The target was molybdenum cofactor biosynthesis protein B.

Target sequence: MGHLEHKEDAKANKPLNVYVVTLSDTRRENNDESGKYIRERLISFSHNVSGYSIIKDDKDLLEGLVVKICLPDVKLPIDAVIINGGTGVSFKDMTYETLRDIYDKELYGFGELFRSLSYKEIGSSSIMSRASAGIYNGKIIFSVPGSMNAVKLAMENIILGEIGHIYYEISKHLT

Starting nanobody (VHH), numbered sequentially along the chain: QVQLQESGGGLVQAGGSLRLSCAASGNRSGLNIMGWYRQAPGKEREFVAAIFRSGETVYADSVKGRFTISRDNAKNTVYLQMNSLKPEDTAVYYCASLVKNYWGQGTQVTVSS

Backbone model:
Amino acid sequence: MGHLEHKEDAKANKPLNVYVVTLSDTRRENNDESGKYIRERLISFSHNVSGYSIIKDDKDLLEGLVVKICLPDVKLPIDAVIINGGTGVSFKDMTYETLRDIYDKELYGFGELFRSLSYKEIGSSSIMSRASAGIYNGKIIFSVPGSMNAVKLAMENIILGEIGHIYYEISKHLT
Amino acid sequence: QVQLQESGGGLVQAGGSLRLSCAASGNRSGLNIMGWYRQAPGKEREFVAAIFRSGETVYADSVKGRFTISRDNAKNTVYLQMNSLKPEDTAVYYCASLVKNYWGQGTQVTVSS
């Protein structure tokens, strides 16, 4: 591997500042096992957990939080947001509708790959898992179901392996 | 769809004040967070201030203490009070819905030295 490839690999592997959001009407920090898993796995990949919030399943709260943490010129450095919860099809599940309205670019392949992998675990019921990802104000947003199995599937098979490369691609022409 | 119309721009001497207004009409979705951006010639558009329906505000460091954002939810109008203006504040100021990325046409602010 040449010096140029190492420079590109280093940029793609740089530590990122990640904000973790749990949507739940019931979870608190001491029992948010899915949120804990996400934070621990980010740290094990040498990323920084720059923030963590548990908010209720509420469109205005999610909108407010995501827009606020992704605003430019805030002091908290954020490169990515990982959101768990609210991705089903029930009346209370409005995470996708909220984020669809926020995304500058949606990464449709994330949801497709998540559901494809989920199919191996839960069969055709995977069509009801409305996981998504996108770019907003130069930041990466991932949205996954809140169950431990869904969080593990997304983190281990997609997010941890791709987050650095996605960040590199969205930022390479800005510097 | 939301339509945003700015007003209140103009020419002002350094140290002076201007008040910008942004009237929102049409579909009311996407008005939870409203804000102002500005773009100077040859520069990228930059964030200035945002206000939530709740009244919470956020400011860029470059304008903090000099600019005040406010809103009148009954009139669907957002205001930007700009005091102690400097030549570097010269830009086209855009009103925006920070959800759904709706933008106004912009209003020119020119601060002479």

All structures and binding outcomes here were computed rather than measured.

## Mutant 1: L98V

L98V shortened a CDR3 leucine that rested against target V67 and made a backbone hydrogen bond to target Y136. In our computational screen, the change was predicted to weaken binding relative to the starting design. Valine only grazed both residues, probably for lack of reach. New contacts from binder R53 to target D60 and binder V99 to target I102 did not compensate.

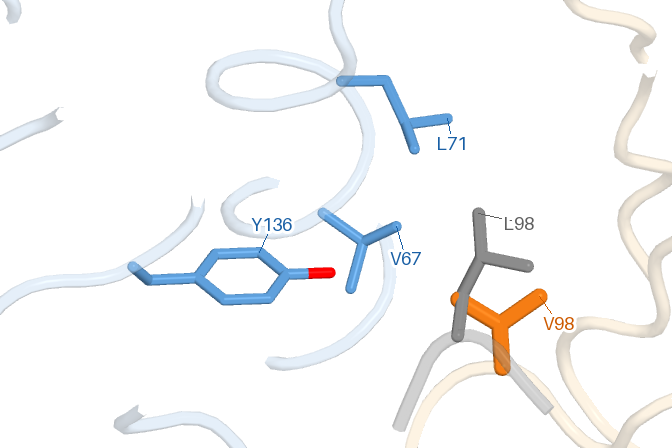
L98V beside target V67, L71 and Y136, with the old side chain gray, the new one orange and target residues blue. Throughout, dashed lines are the polar contacts of just the one model drawn; the text counts only contacts that most of the models share.

## Mutant 2: I33L

I33L replaced a CDR1 isoleucine lying against E63 and V67 on a target helix. The mutant's predicted affinity sank far below the running best. No reliable pose emerged, so contacts could not explain the drop.

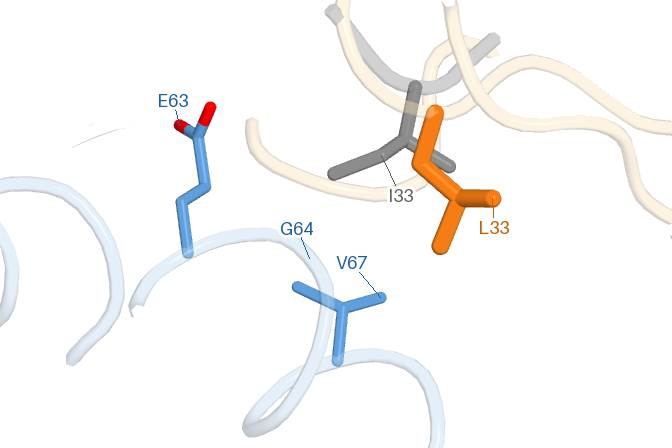
I33L beside target E63, G64 and V67.

## Mutant 3: L98M

L98M put flexible methionine in place of the leucine touching target V67 and Y136. The model predicted an interface about as strong as before, and leucine stayed. Methionine lost the V67 packing but kept the backbone bond to Y136, which may have been enough here.

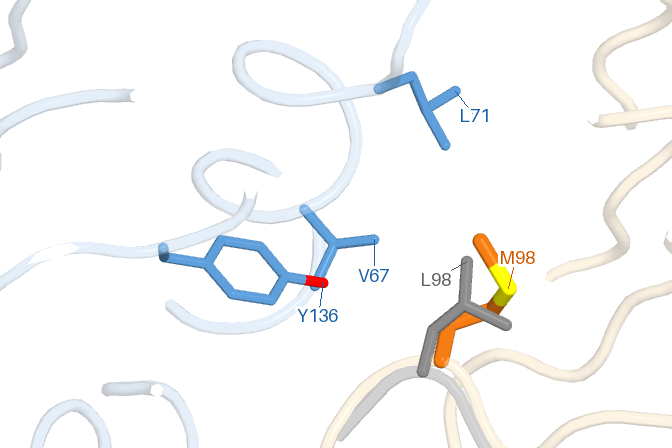
L98M beside target V67, L71 and Y136.

## Mutant 4: L98Y

L98Y placed an aromatic ring where leucine met target V67 and Y136. For this mutant, predicted binding was little different, and the change was not kept. Tyrosine held the backbone bond and leaned on target L71 instead of V67. Binder R28 gained a salt bridge to target D60, and binder S29 hydrogen bonded to target K59 and E63, perhaps offsetting a lost salt bridge between binder K100 and target D101.

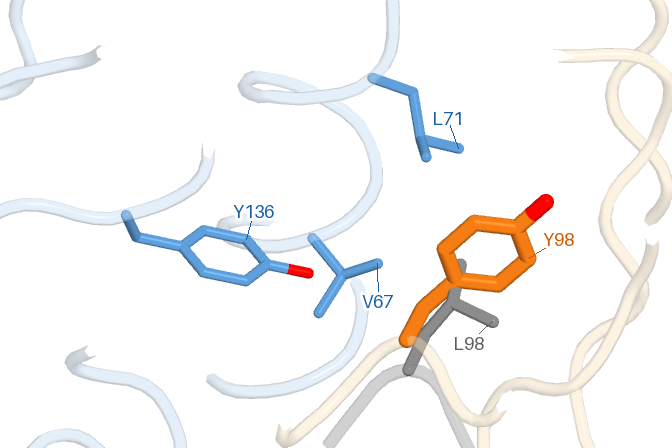
L98Y beside target V67, L71 and Y136.

## Mutant 5: N101Q

N101Q lengthened the CDR3 amide that hydrogen bonded to D104 on a target strand. Judged against the running best, it made little difference to predicted binding, so asparagine stayed. Glutamine formed the same bond, suggesting that either amide could reach.

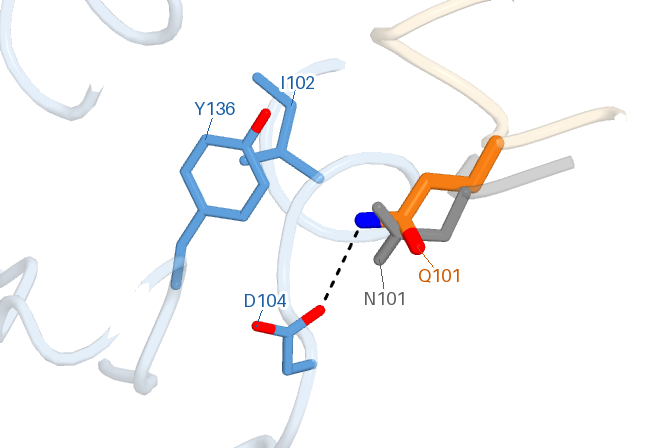
N101Q beside target I102, D104 and Y136.

## Mutant 6: L98E

L98E swapped the leucine contacting target V67 and Y136 for glutamate. Introducing it lowered predicted binding, leaving the starting design as the running best. The binder could not be placed with confidence, though a charge beside nonpolar V67 was a plausible cost.

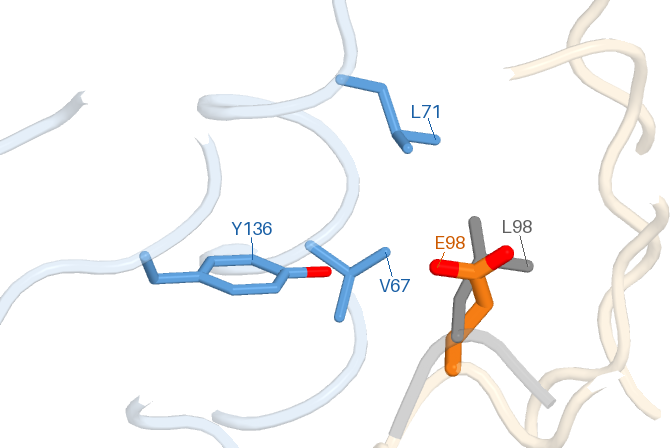
L98E beside target V67, L71 and Y136.

## Mutant 7: G30F

G30F replaced a CDR1 glycine that had no consistent target contact. Our screen predicted stronger binding, and this mutant became the running best. Phenylalanine lay against target D101, probably supplying surface that glycine could not. Binder F47 also reached target D73 and binder R53 formed a salt bridge with target D60, while binder K100 lost its salt bridge to D101.

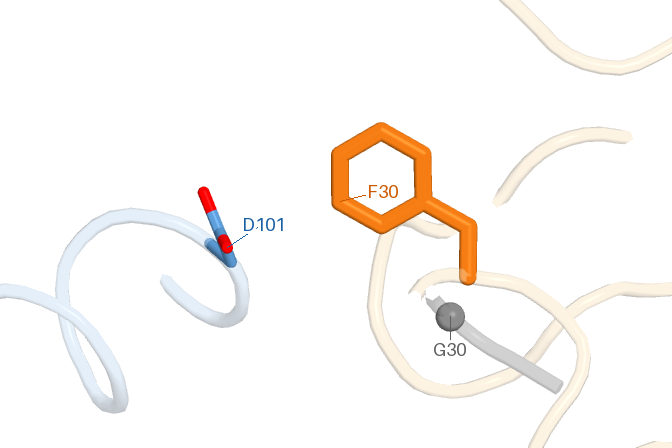
G30F beside target D101.

## Mutant 8: Y59V

Y59V, made on the G30F design, replaced a CDR2 tyrosine with no lasting hold on the target. Predicted affinity fell below the running best. Valine made no regular contact either, and the salt bridge from binder R53 to target D60 disappeared. The tyrosine may have helped position CDR2.

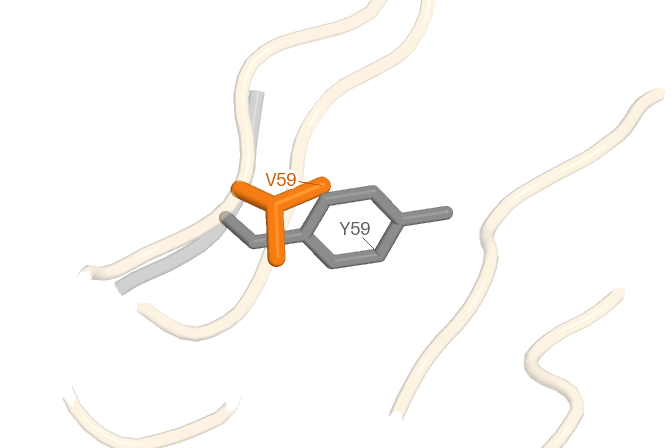
Y59V, with no target residue near enough to draw.

## Mutant 9: S29R

S29R put arginine in place of a CDR1 serine that only brushed target E63. The model predicted a stronger interface, and S29R joined G30F in the running best. Arginine lay along target D101 and formed a salt bridge with it, which apparently outweighed the nearby positive charge of target R100.

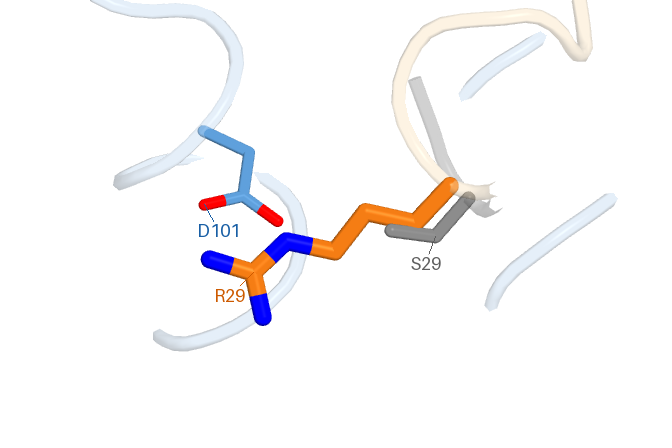
S29R beside target D101.

## Mutant 10: L98T

L98T exchanged the leucine at target V67 and Y136 for small, polar threonine. This mutant was predicted to bind far worse than the running best. Like valine, threonine hardly reached either residue. Binder F52 also came away from target V67 and K68, and binder R53 lost its packing against target D60, suggesting that the disturbance spread to CDR2.

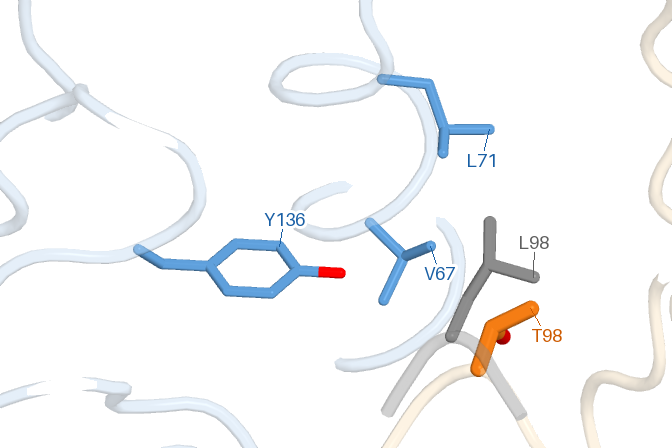
L98T beside target V67, L71 and Y136.

## Mutant 11: L98Y

L98Y again replaced the leucine touching target V67 and Y136, now with S29R and G30F present. Judged against the running best, it greatly diminished predicted binding. Tyrosine still met target L71 and kept the Y136 bond. However, binder F52 left V67, binder R53 lost its hold on target D60, and binder R29 approached the like charge of target K59. The ring tolerated earlier seemed to conflict with contacts acquired since.

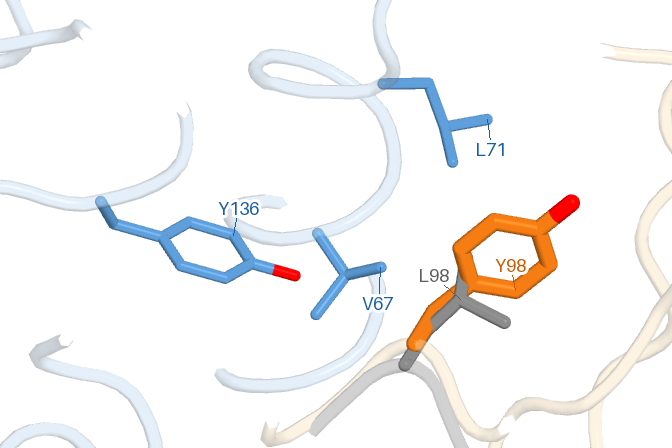
L98Y beside target V67, L71 and Y136.

## Mutant 12: I33L

I33L was repeated on the S29R and G30F design, where isoleucine still touched target E63 and V67. Predicted affinity again dropped far below the running best, with no dependable pose to interpret. Leucine's branching may have fitted poorly despite its matching size.

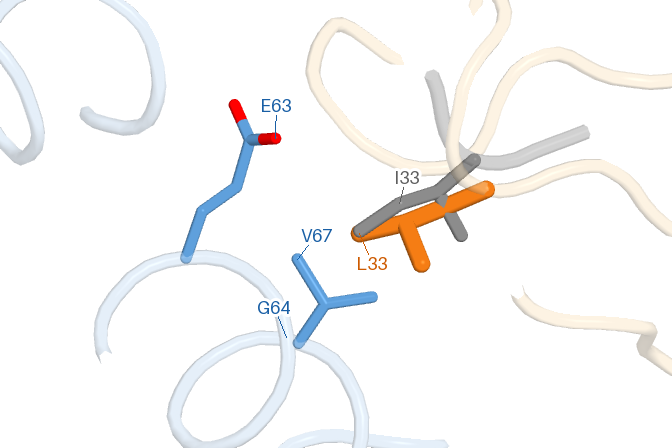
I33L beside target E63, G64 and V67.

## Mutant 13: F30V

F30V exchanged the CDR1 ring resting on target D101 for valine. The model predicted a weaker interface, so phenylalanine stayed. Valine found no stable contact, probably being too short, and new packing between binder R29 and target K59 did not make up the difference.

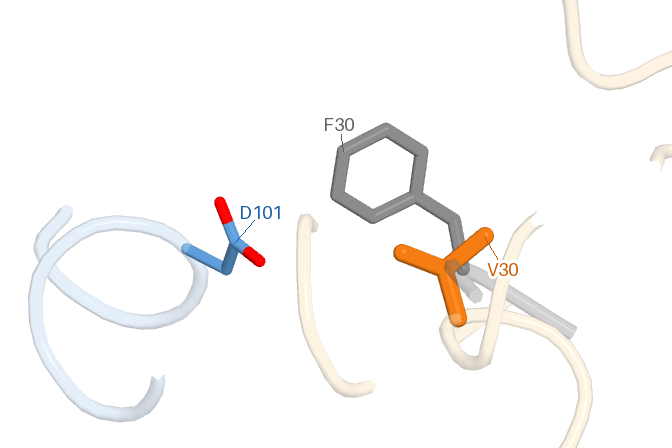
F30V beside target D101.

## Mutant 14: I33E

I33E put glutamate where isoleucine lay against target E63 and V67. Introducing it raised predicted binding, and it was carried forward with S29R and G30F. Glutamate still packed against both residues, but its charge sat near that of E63. Binder N32 lost its hydrogen bond to E63, and binder R29 neared the like charge of target K59. These contacts did not explain the gain.

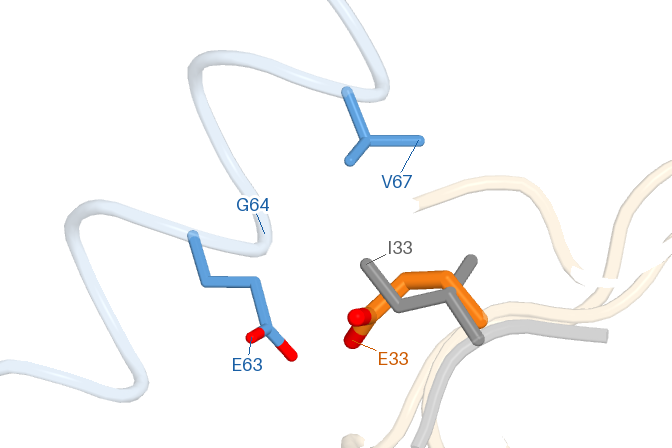
I33E beside target E63, G64 and V67.

## Mutant 15: K100R

K100R replaced a CDR3 lysine lying against target D101. In our screen, it was predicted to leave binding about unchanged, and lysine was retained. Arginine kept the packing and added a salt bridge to D101 and a hydrogen bond to its backbone. With binder R29 already paired to that aspartate, another partner may have added little.

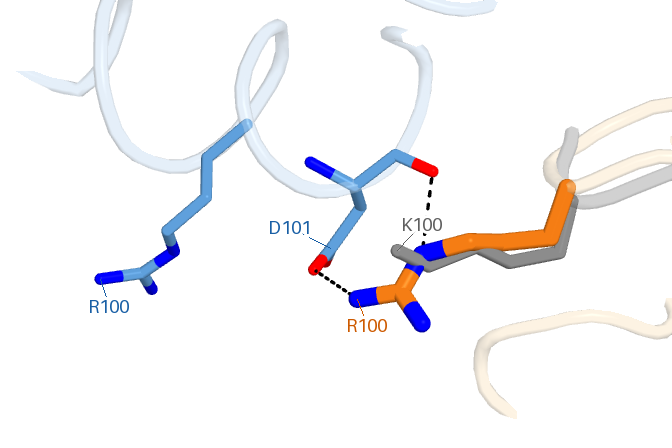
Binder change K100R beside target R100 and D101.

## Mutant 16: F30I

F30I substituted isoleucine for the phenylalanine touching target D101. Predicted affinity fell below the running best. Isoleucine made no persistent contact, binder R29 switched its salt bridge from target D101 to D60, and binder E56 stopped packing against target K68. As with valine, hydrophobicity without the ring's reach seemed insufficient.

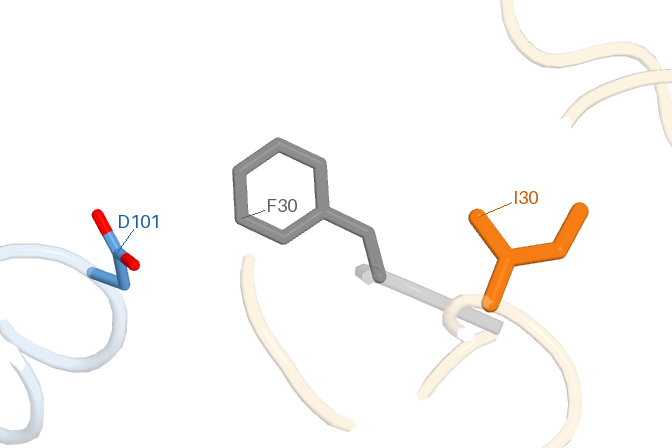
F30I beside target D101.

## The final design

The overall best was mutant 14, carrying S29R, G30F and I33E, all in CDR1. It was predicted to bind far better than the starting design, with a confidently modelled interface.

Final sequence: QVQLQESGGGLVQAGGSLRLSCAASGNRRFLNEMGWYRQAPGKEREFVAAIFRSGETVYADSVKGRFTISRDNAKNTVYLQMNSLKPEDTAVYYCASLVKNYWGQGTQVTVSS

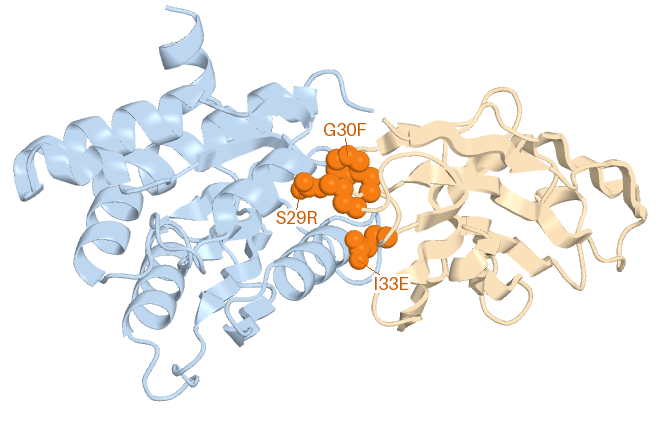
The final complex, with the target pale blue, the binder pale orange and the side chains changed by S29R, G30F and I33E as orange spheres.

## What the predictions favored

In the binder's CDR1, the predictions favored arginine at 29 to pair with target D101 and phenylalanine at 30 to rest against it. At 33, against target E63 and V67, they preferred glutamate to isoleucine, for reasons that remained unclear.

In CDR3, leucine at 98 was never bettered, combining packing on target V67 with a backbone bond to target Y136. Lysine or arginine served at binder position 100, and either amide at 101 reached target D104.

Other binder residues contributed contacts but were never varied. Nonpolar F47, A50, F52 and V58 covered the target patch around V67, L71 and P72, while binder V99 touched target E63, D101 and I102. Binder R53, E56 and D61 formed salt bridges with target D60, K68 and K75, respectively.

The predictions disfavored valine or isoleucine at binder position 30, leucine at 33, and valine at 59, even though that position had no steady contact. At 98, they argued against short branched side chains and glutamate, and against tyrosine once S29R and G30F were present.